The surface this binder covers on its target, a PqqD family protein from Caldicellulosiruptor, runs from a small sheet and its exposed edge across the neighboring helices.

Target sequence: MPKYKQVKVDYRIFKNGYLFSNGIALNKTAFEIWECCREPVDENIIVKKFFEKYMPQSDEDKKMIIEDIKNCLNLLIEGNLIERIGK

The starting design is a 63-residue minibinder: MSEDEFVLKAIPAGLALDRIEARRKGESEEEVEKEVEEFLEEAKELAKKLGKVRVVIYYSSEQ

Predicted complex (target, then binder):
């Protein structure tokens, strides 16, 4: 199972988001996902953390959260803010 | 590429999470859309101040 680790990129904070020095702007939730990757982490652990925080009550909500996290991780990889580790 | 311009890439992710949070607070889902619009406008304002030429918007989730 792949792990994800954040790449060290400086950022500045604005009212509703975070602008990274490589030109990526993240909203709060995308930034929170990025922060989960401070140490190498797999997707299931990130999902578990967000389930604990948001307490989804239906399987549909759980599925939507999982898809959000997956898509965000892919976008963070494309933006060079995280990397896939441990192949 | 990095010599005379750079592209701002805005990633408004986690919208399902944001909608669940709005529901818990008793807020409409329109508040989530409003927050996304504010985020995007603020990112565009910053891009102008930093001399960026283009803004690209990436969504993590669409149902």
């Amino acid at each position: 199972m792949p792990k994800y680790k954040q790449v060290k990129v400086d950022y500045r904070i604005f009212k509703n988001g975070y602008l990274f020095s490589n030109g990526i702007a993240l909203n709060k939730t995308a930034f929170e996902i990025w922060e989960c990757c401070r140490e190498p982490v797999d997707e299931n652990i990130i999902v578990k953390k967000f389930f604990e925080k948001y307490m989804p009550q239906s399987d549909e909500d759980k599925k939507m959260i999982i898809e959000d996290i997956k898509n965000c991780l892919n976008l963070l990889i494309e933006g060079n803010l995280i990397e896939r580790i441990g192949k | 590429m990095s010599e005379d311009e750079f592209v701002l890439k805005a990633i408004p992710a986690g919208l399902a999470l944001d909608r669940i949070e709005a529901r818990r607070k008793g807020e409409s889902e329109e508040e989530v859309e409003k927050e996304v619009e504010e985020f995007l406008e603020e990112a565009k304002e910053l891009a102008k101040k930093l001399g960026k030429v283009r803004v690209v918007i990436y969504y993590s989730s669409e149902q």

The binder's first strand pairs with the target's edge strand, its first helix lies against the target's helices, and its second helix covers the sheet. All structures and outcomes here are computed rather than measured, so real binding may differ. Each trial changes the best design so far, called the working design, and is compared with it.

Would A16S hurt how this binder sticks to the target? No, it is predicted to have little effect. In the first helix, serine keeps alanine's packing against target M64 and backbone hydrogen bond to target D68. It adds a side-chain bond to D68 without evident benefit, so alanine stays.

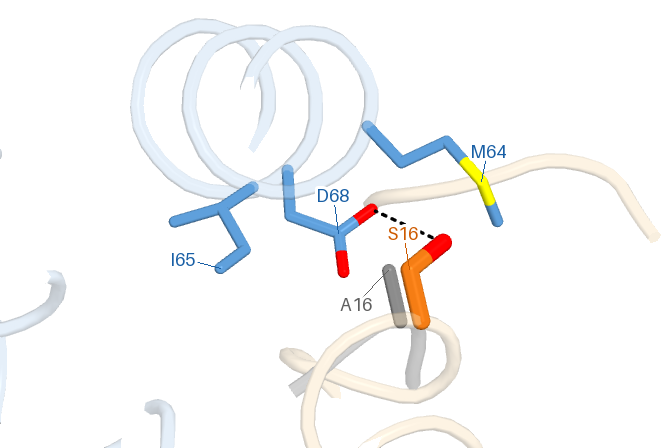
A16S beside target M64, I65 and D68, with the old side chain gray, the new one orange and target residues blue. Only one of the repeated predictions is pictured each time, with dashes for its possible hydrogen bonds; the text goes by what most predictions agree on, which may be fewer bonds.

Should D18Q be considered a downgrade? No, it is modelled as a lateral move. The first-helix aspartate hydrogen bonds to target T29, whereas glutamine only grazes it. The backbone of binder A13 picks up a bond to T29, which may compensate, though contacts with target N71 and L75 slip. Aspartate stays.

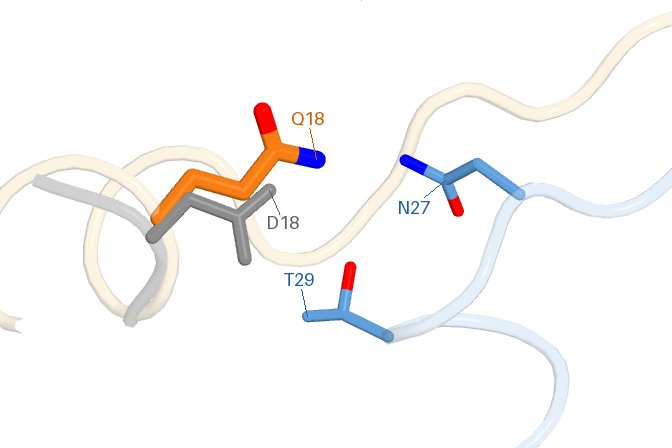
D18Q with target N27 and T29.

Is the predicted effect of V7I on affinity positive, negative or null? Null. Both side chains at this first-strand position only brush target G23, so the extra carbon seems to have nothing to fill. Valine stays.

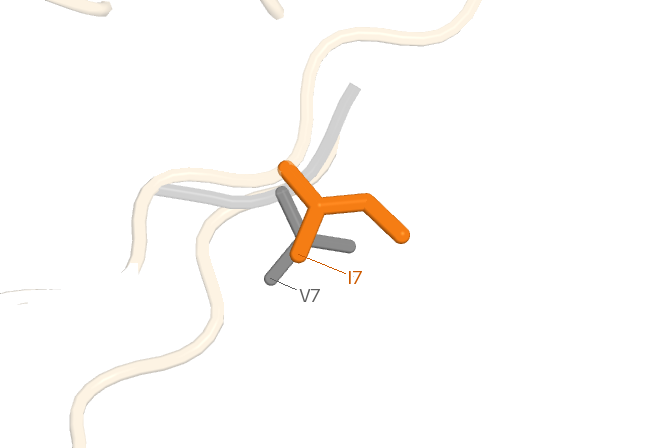
V7I, with no target residue near enough to draw.

Weaker or stronger: the binder with I20S? Neither, by prediction. Isoleucine in the first helix rests against target D61 and I65. Serine gives up I65 but hydrogen bonds to D61, while binder A16 now reaches I65. The changes may cancel, and isoleucine stays.

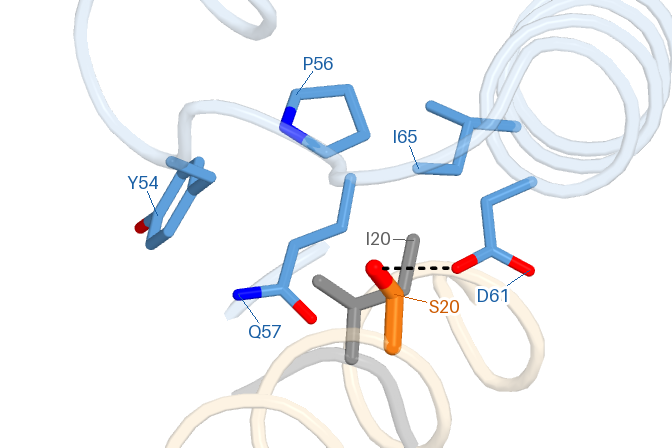
I20S among target Y54, D61 and I65.

If R24V were made, would you expect a stronger or weaker binder? Much weaker, the prediction says. Arginine in the first helix scarcely meets target K53 and Y54, yet the valine variant cannot be placed reliably on the target. Such slight contacts do not explain the loss, and the substitution is dropped.

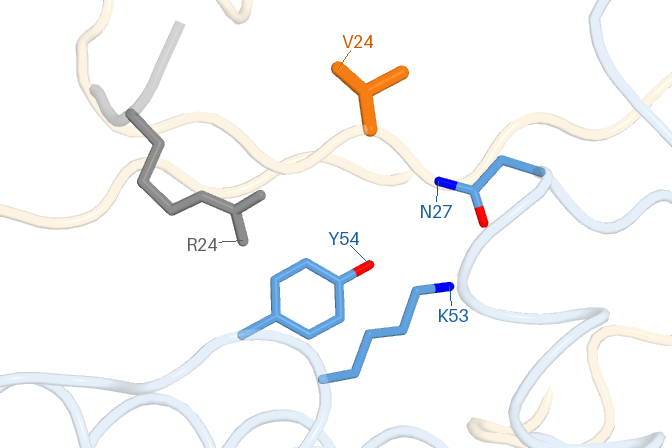
R24V laid onto the earlier design's pose, near target N27, K53 and Y54.

Would F39D hurt the binder's hold? Yes, it is predicted to. From the second helix, phenylalanine nestles among target F14, N16, G17, A25, L26 and N27. With aspartate, no dependable arrangement of the complex emerges. A small charged group is probably a poor replacement for a ring in this sheltered spot, and phenylalanine stays.

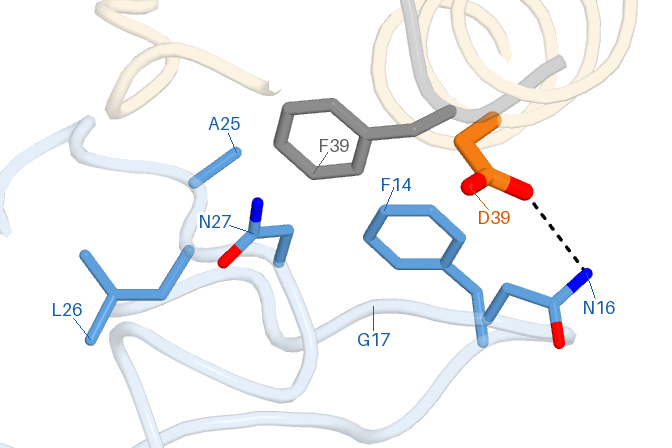
F39D amid target F14, N16, G17, A25, L26 and N27.

Is E42Q a step down from the working design? No, the computed result is about level. Like glutamate, glutamine in the second helix lies against target F14 and N16 and hydrogen bonds to the latter's backbone and side chain. The charge therefore looks dispensable, though glutamate is retained.

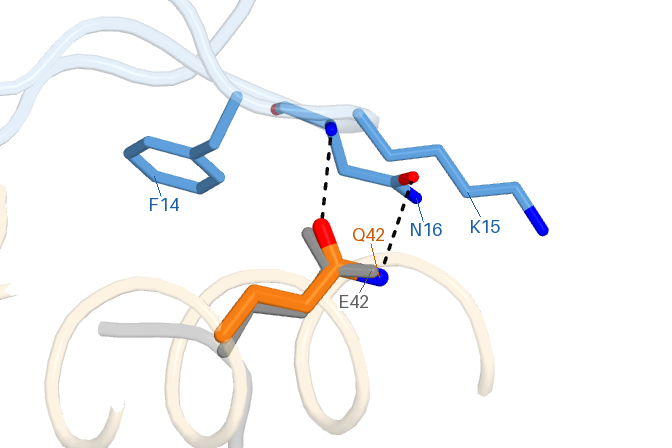
E42Q beside target F14, K15 and N16.

Does K9I have a positive, negative or null effect on predicted affinity? Strongly positive, and it enters the working design. Both residues pair the first strand's backbone with target G23 and A25 and lean on target I24. With the partners unchanged, the likely explanation is that isoleucine, branched and nonpolar, favors a strand and makes a better neighbor for I24.

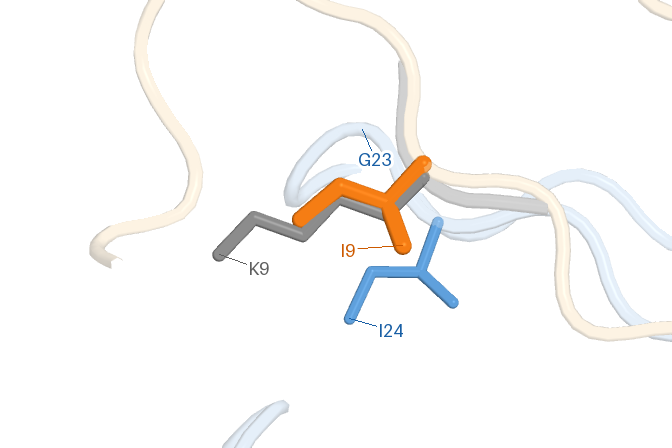
K9I next to target G23 and I24.

Weaker or stronger: the binder with A16R? Far weaker, as modelled. Arginine forms salt bridges with target E67 and D68 but loses alanine's packing on target M64. The backbone hydrogen bonds from binder positions 14, 15 and 16 to target D68 also disappear. That capping of the first helix seems worth more than the new charge pairs, and alanine stays.

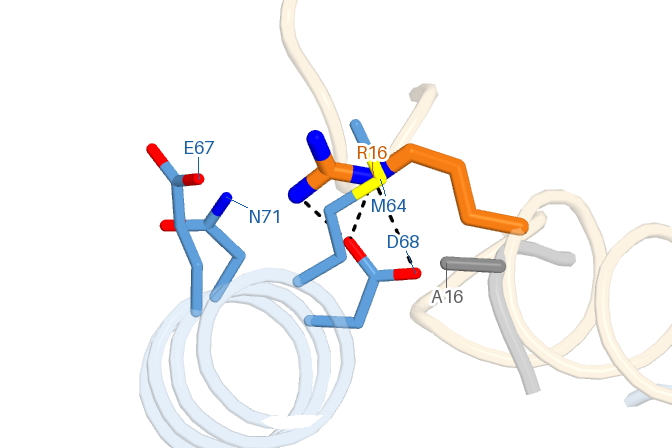
A16R with target M64, E67, D68 and N71.

If I9R were made, would you call the result stronger or weaker? Much weaker, by prediction. Arginine preserves the strand pairing and the contact with target I24, while binder S60 loses touch with target N71. Like the original lysine, a long charged side chain appears to suit this site less well than isoleucine, which stays.

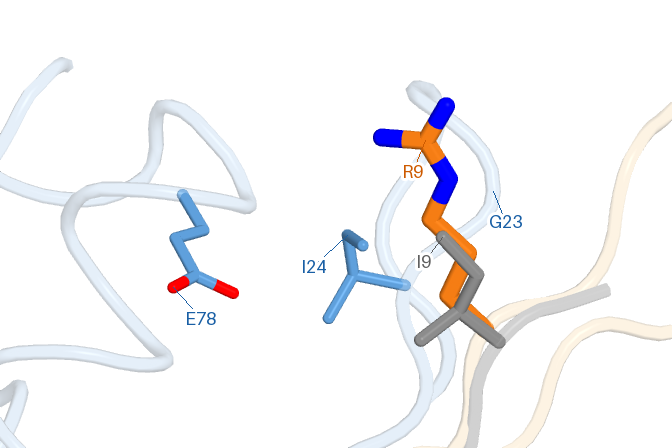
I9R near target G23, I24 and E78.

Would A16K hurt binding? Yes, it is expected to hurt badly. Lysine keeps alanine's contacts and adds a salt bridge to target E67, but binder G14 and S60 lose hydrogen bonds to target D68. As with arginine, a long positive side chain may disturb a network that small residues leave intact. Alanine is kept.

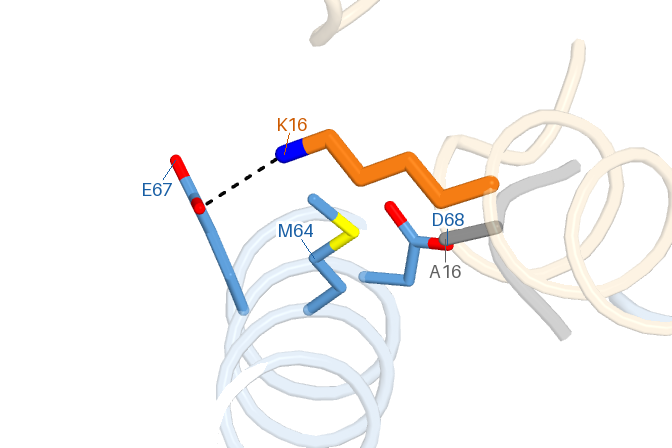
A16K beside target M64, E67 and D68.

Should we count A13T as a downgrade? Yes, a large one in the prediction. In the loop before the first helix, alanine tucks against target A30 and C72 and makes a backbone hydrogen bond to target N27. Threonine manages only glancing contacts, and binder I11 and G14 lose backbone bonds to target N27 and D68, respectively. The niche is probably too tight for a branched side chain, so alanine stays.

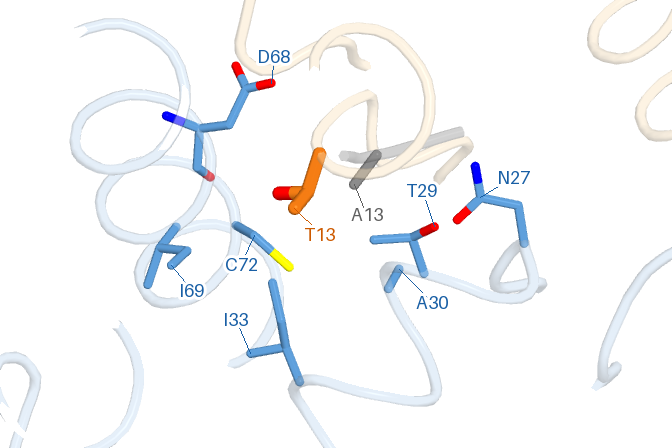
A13T among target N27, T29, A30, D68 and C72.

Is the computed effect of L8Y on affinity positive, negative or null? Strongly negative. In the working design, this first-strand leucine touches target L19. Tyrosine loses that contact and takes over the backbone pairing with target G23 from binder I9, while binder I11 parts from target I24 and A25. The larger ring appears to shift the strand, and leucine stays.

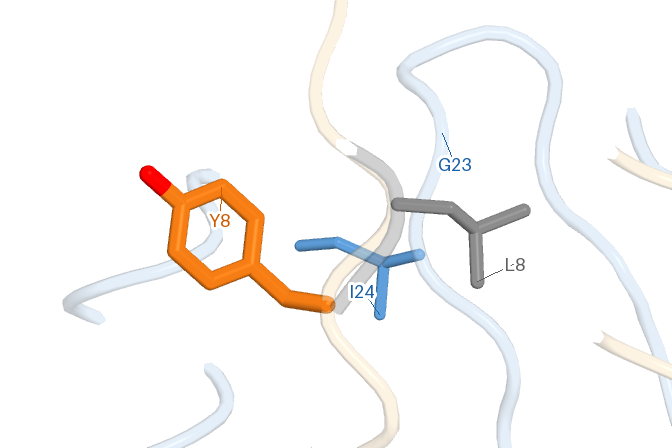
L8Y by target G23 and I24, with the old binder laid onto the new pose.

Weaker or stronger: the binder carrying S60D? Predicted to be far weaker. Serine, in the loop after the second strand, hydrogen bonds to target D68 and N71 and sits against target C72. Aspartate merely skims N71, plausibly because D68 repels its negative charge. Serine stays.

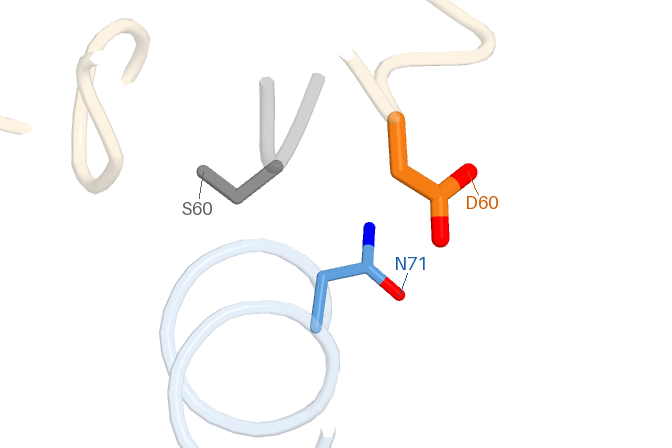
S60D near target N71, with the old binder laid onto the new pose.

If P12N/R24Q were made, would the result be stronger or weaker? Stronger, according to the prediction, and both substitutions are carried forward. At the end of the first strand, asparagine settles against target N27, which proline hardly reaches. Glutamine keeps the hydrogen bond that arginine now makes to the backbone of target Y54, but loses contact with target M55. Because they arrive together, neither can be given the credit alone.

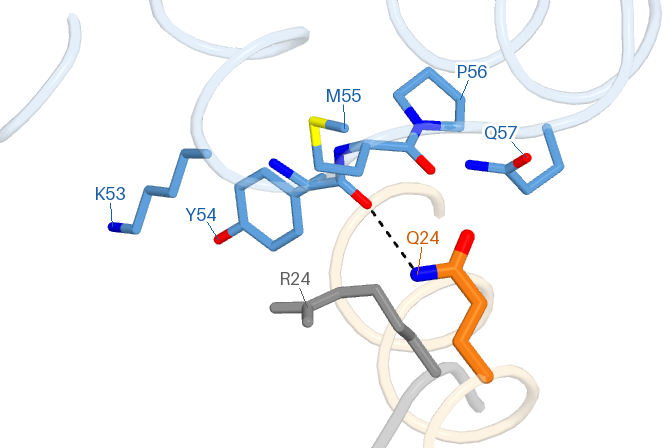
R24Q with target K53, Y54, M55, P56 and Q57.

Would N12V hurt how the binder sticks? No, it is actually predicted to help, and it joins the working design. Valine has less contact with target N27 than asparagine does, while binder F39 regains target N16. The contacts offer little explanation; valine's preference for strands may steady this stretch of backbone.

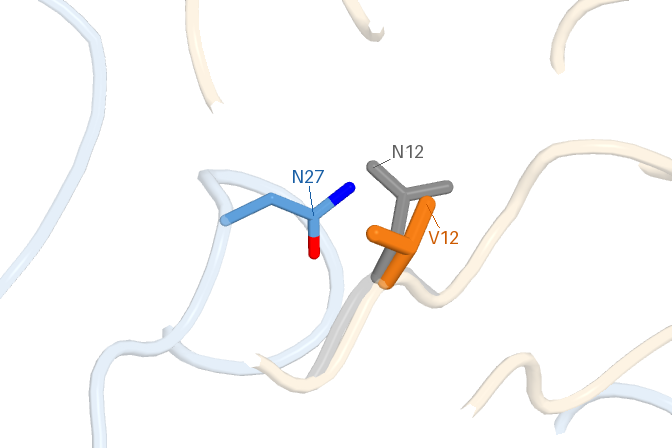
N12V beside target N27.

Is the I11Y variant a downgrade from the working design? Yes, it is modelled as one. Tyrosine keeps the first-strand isoleucine's backbone pairing and its packing against target I24, L26 and L75. It also reaches target L76 and G79 and hydrogen bonds to the backbone of L75 and G79. These gains do not explain the decline, though fitting a bulky ring may carry a cost. Isoleucine stays.

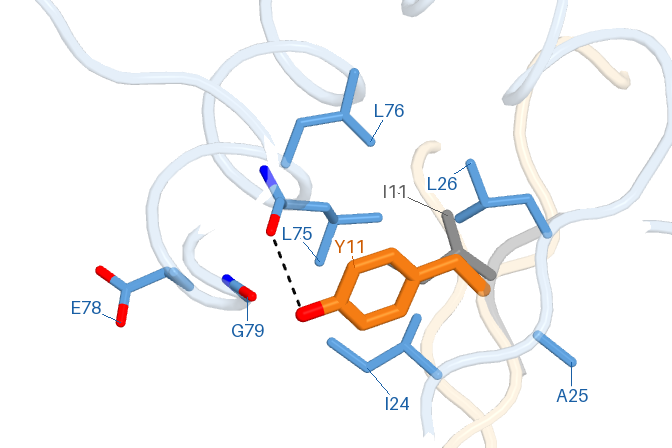
I11Y among target I24, L26, L75, L76 and G79.

The best design overall carries K9I/P12V/R24Q relative to the start. It is predicted to bind far better than the starting design, with a confidently modelled interface.

Final sequence: MSEDEFVLIAIVAGLALDRIEARQKGESEEEVEKEVEEFLEEAKELAKKLGKVRVVIYYSSEQ

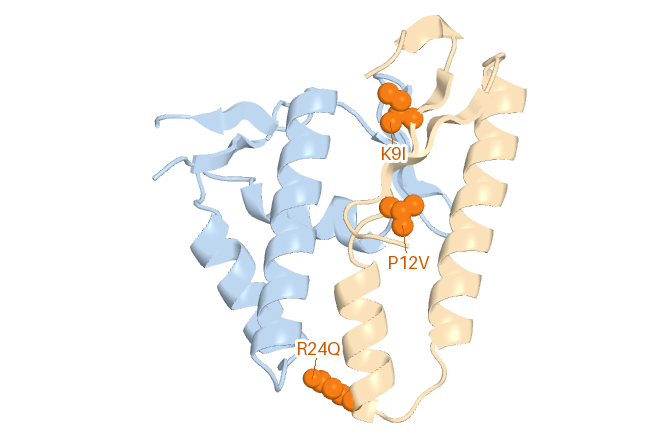
The final complex, with the target pale blue, the binder pale orange and side chains that differ from the start as orange spheres.

The predictions favor a binder whose first strand pairs with target G23, A25 and N27 and carries branched, nonpolar side chains: isoleucine at 9 and 11, and valine at 12, with leucine at 8. They favor small residues where the binder approaches target D68 and C72, namely alanine at 13, alanine or serine at 16, and serine at 60, leaving D68 free to cap the binder's first helix. Binder F39 supplies a ring against the target's sheet, and binder L17, though never varied, adds nonpolar packing against target F50, Y54 and I65. A long polar side chain, arginine or glutamine, suits position 24, while 7, 18, 20 and 42 tolerate the substitutions tried.

They disfavor long positive side chains at binder positions 9 and 16, aspartate at 39 and 60, tyrosine at 8 and 11, threonine at 13 and valine at 24. On this surface, preserving backbone hydrogen bonds and a close fit is expected to matter more than adding salt bridges or side-chain hydrogen bonds.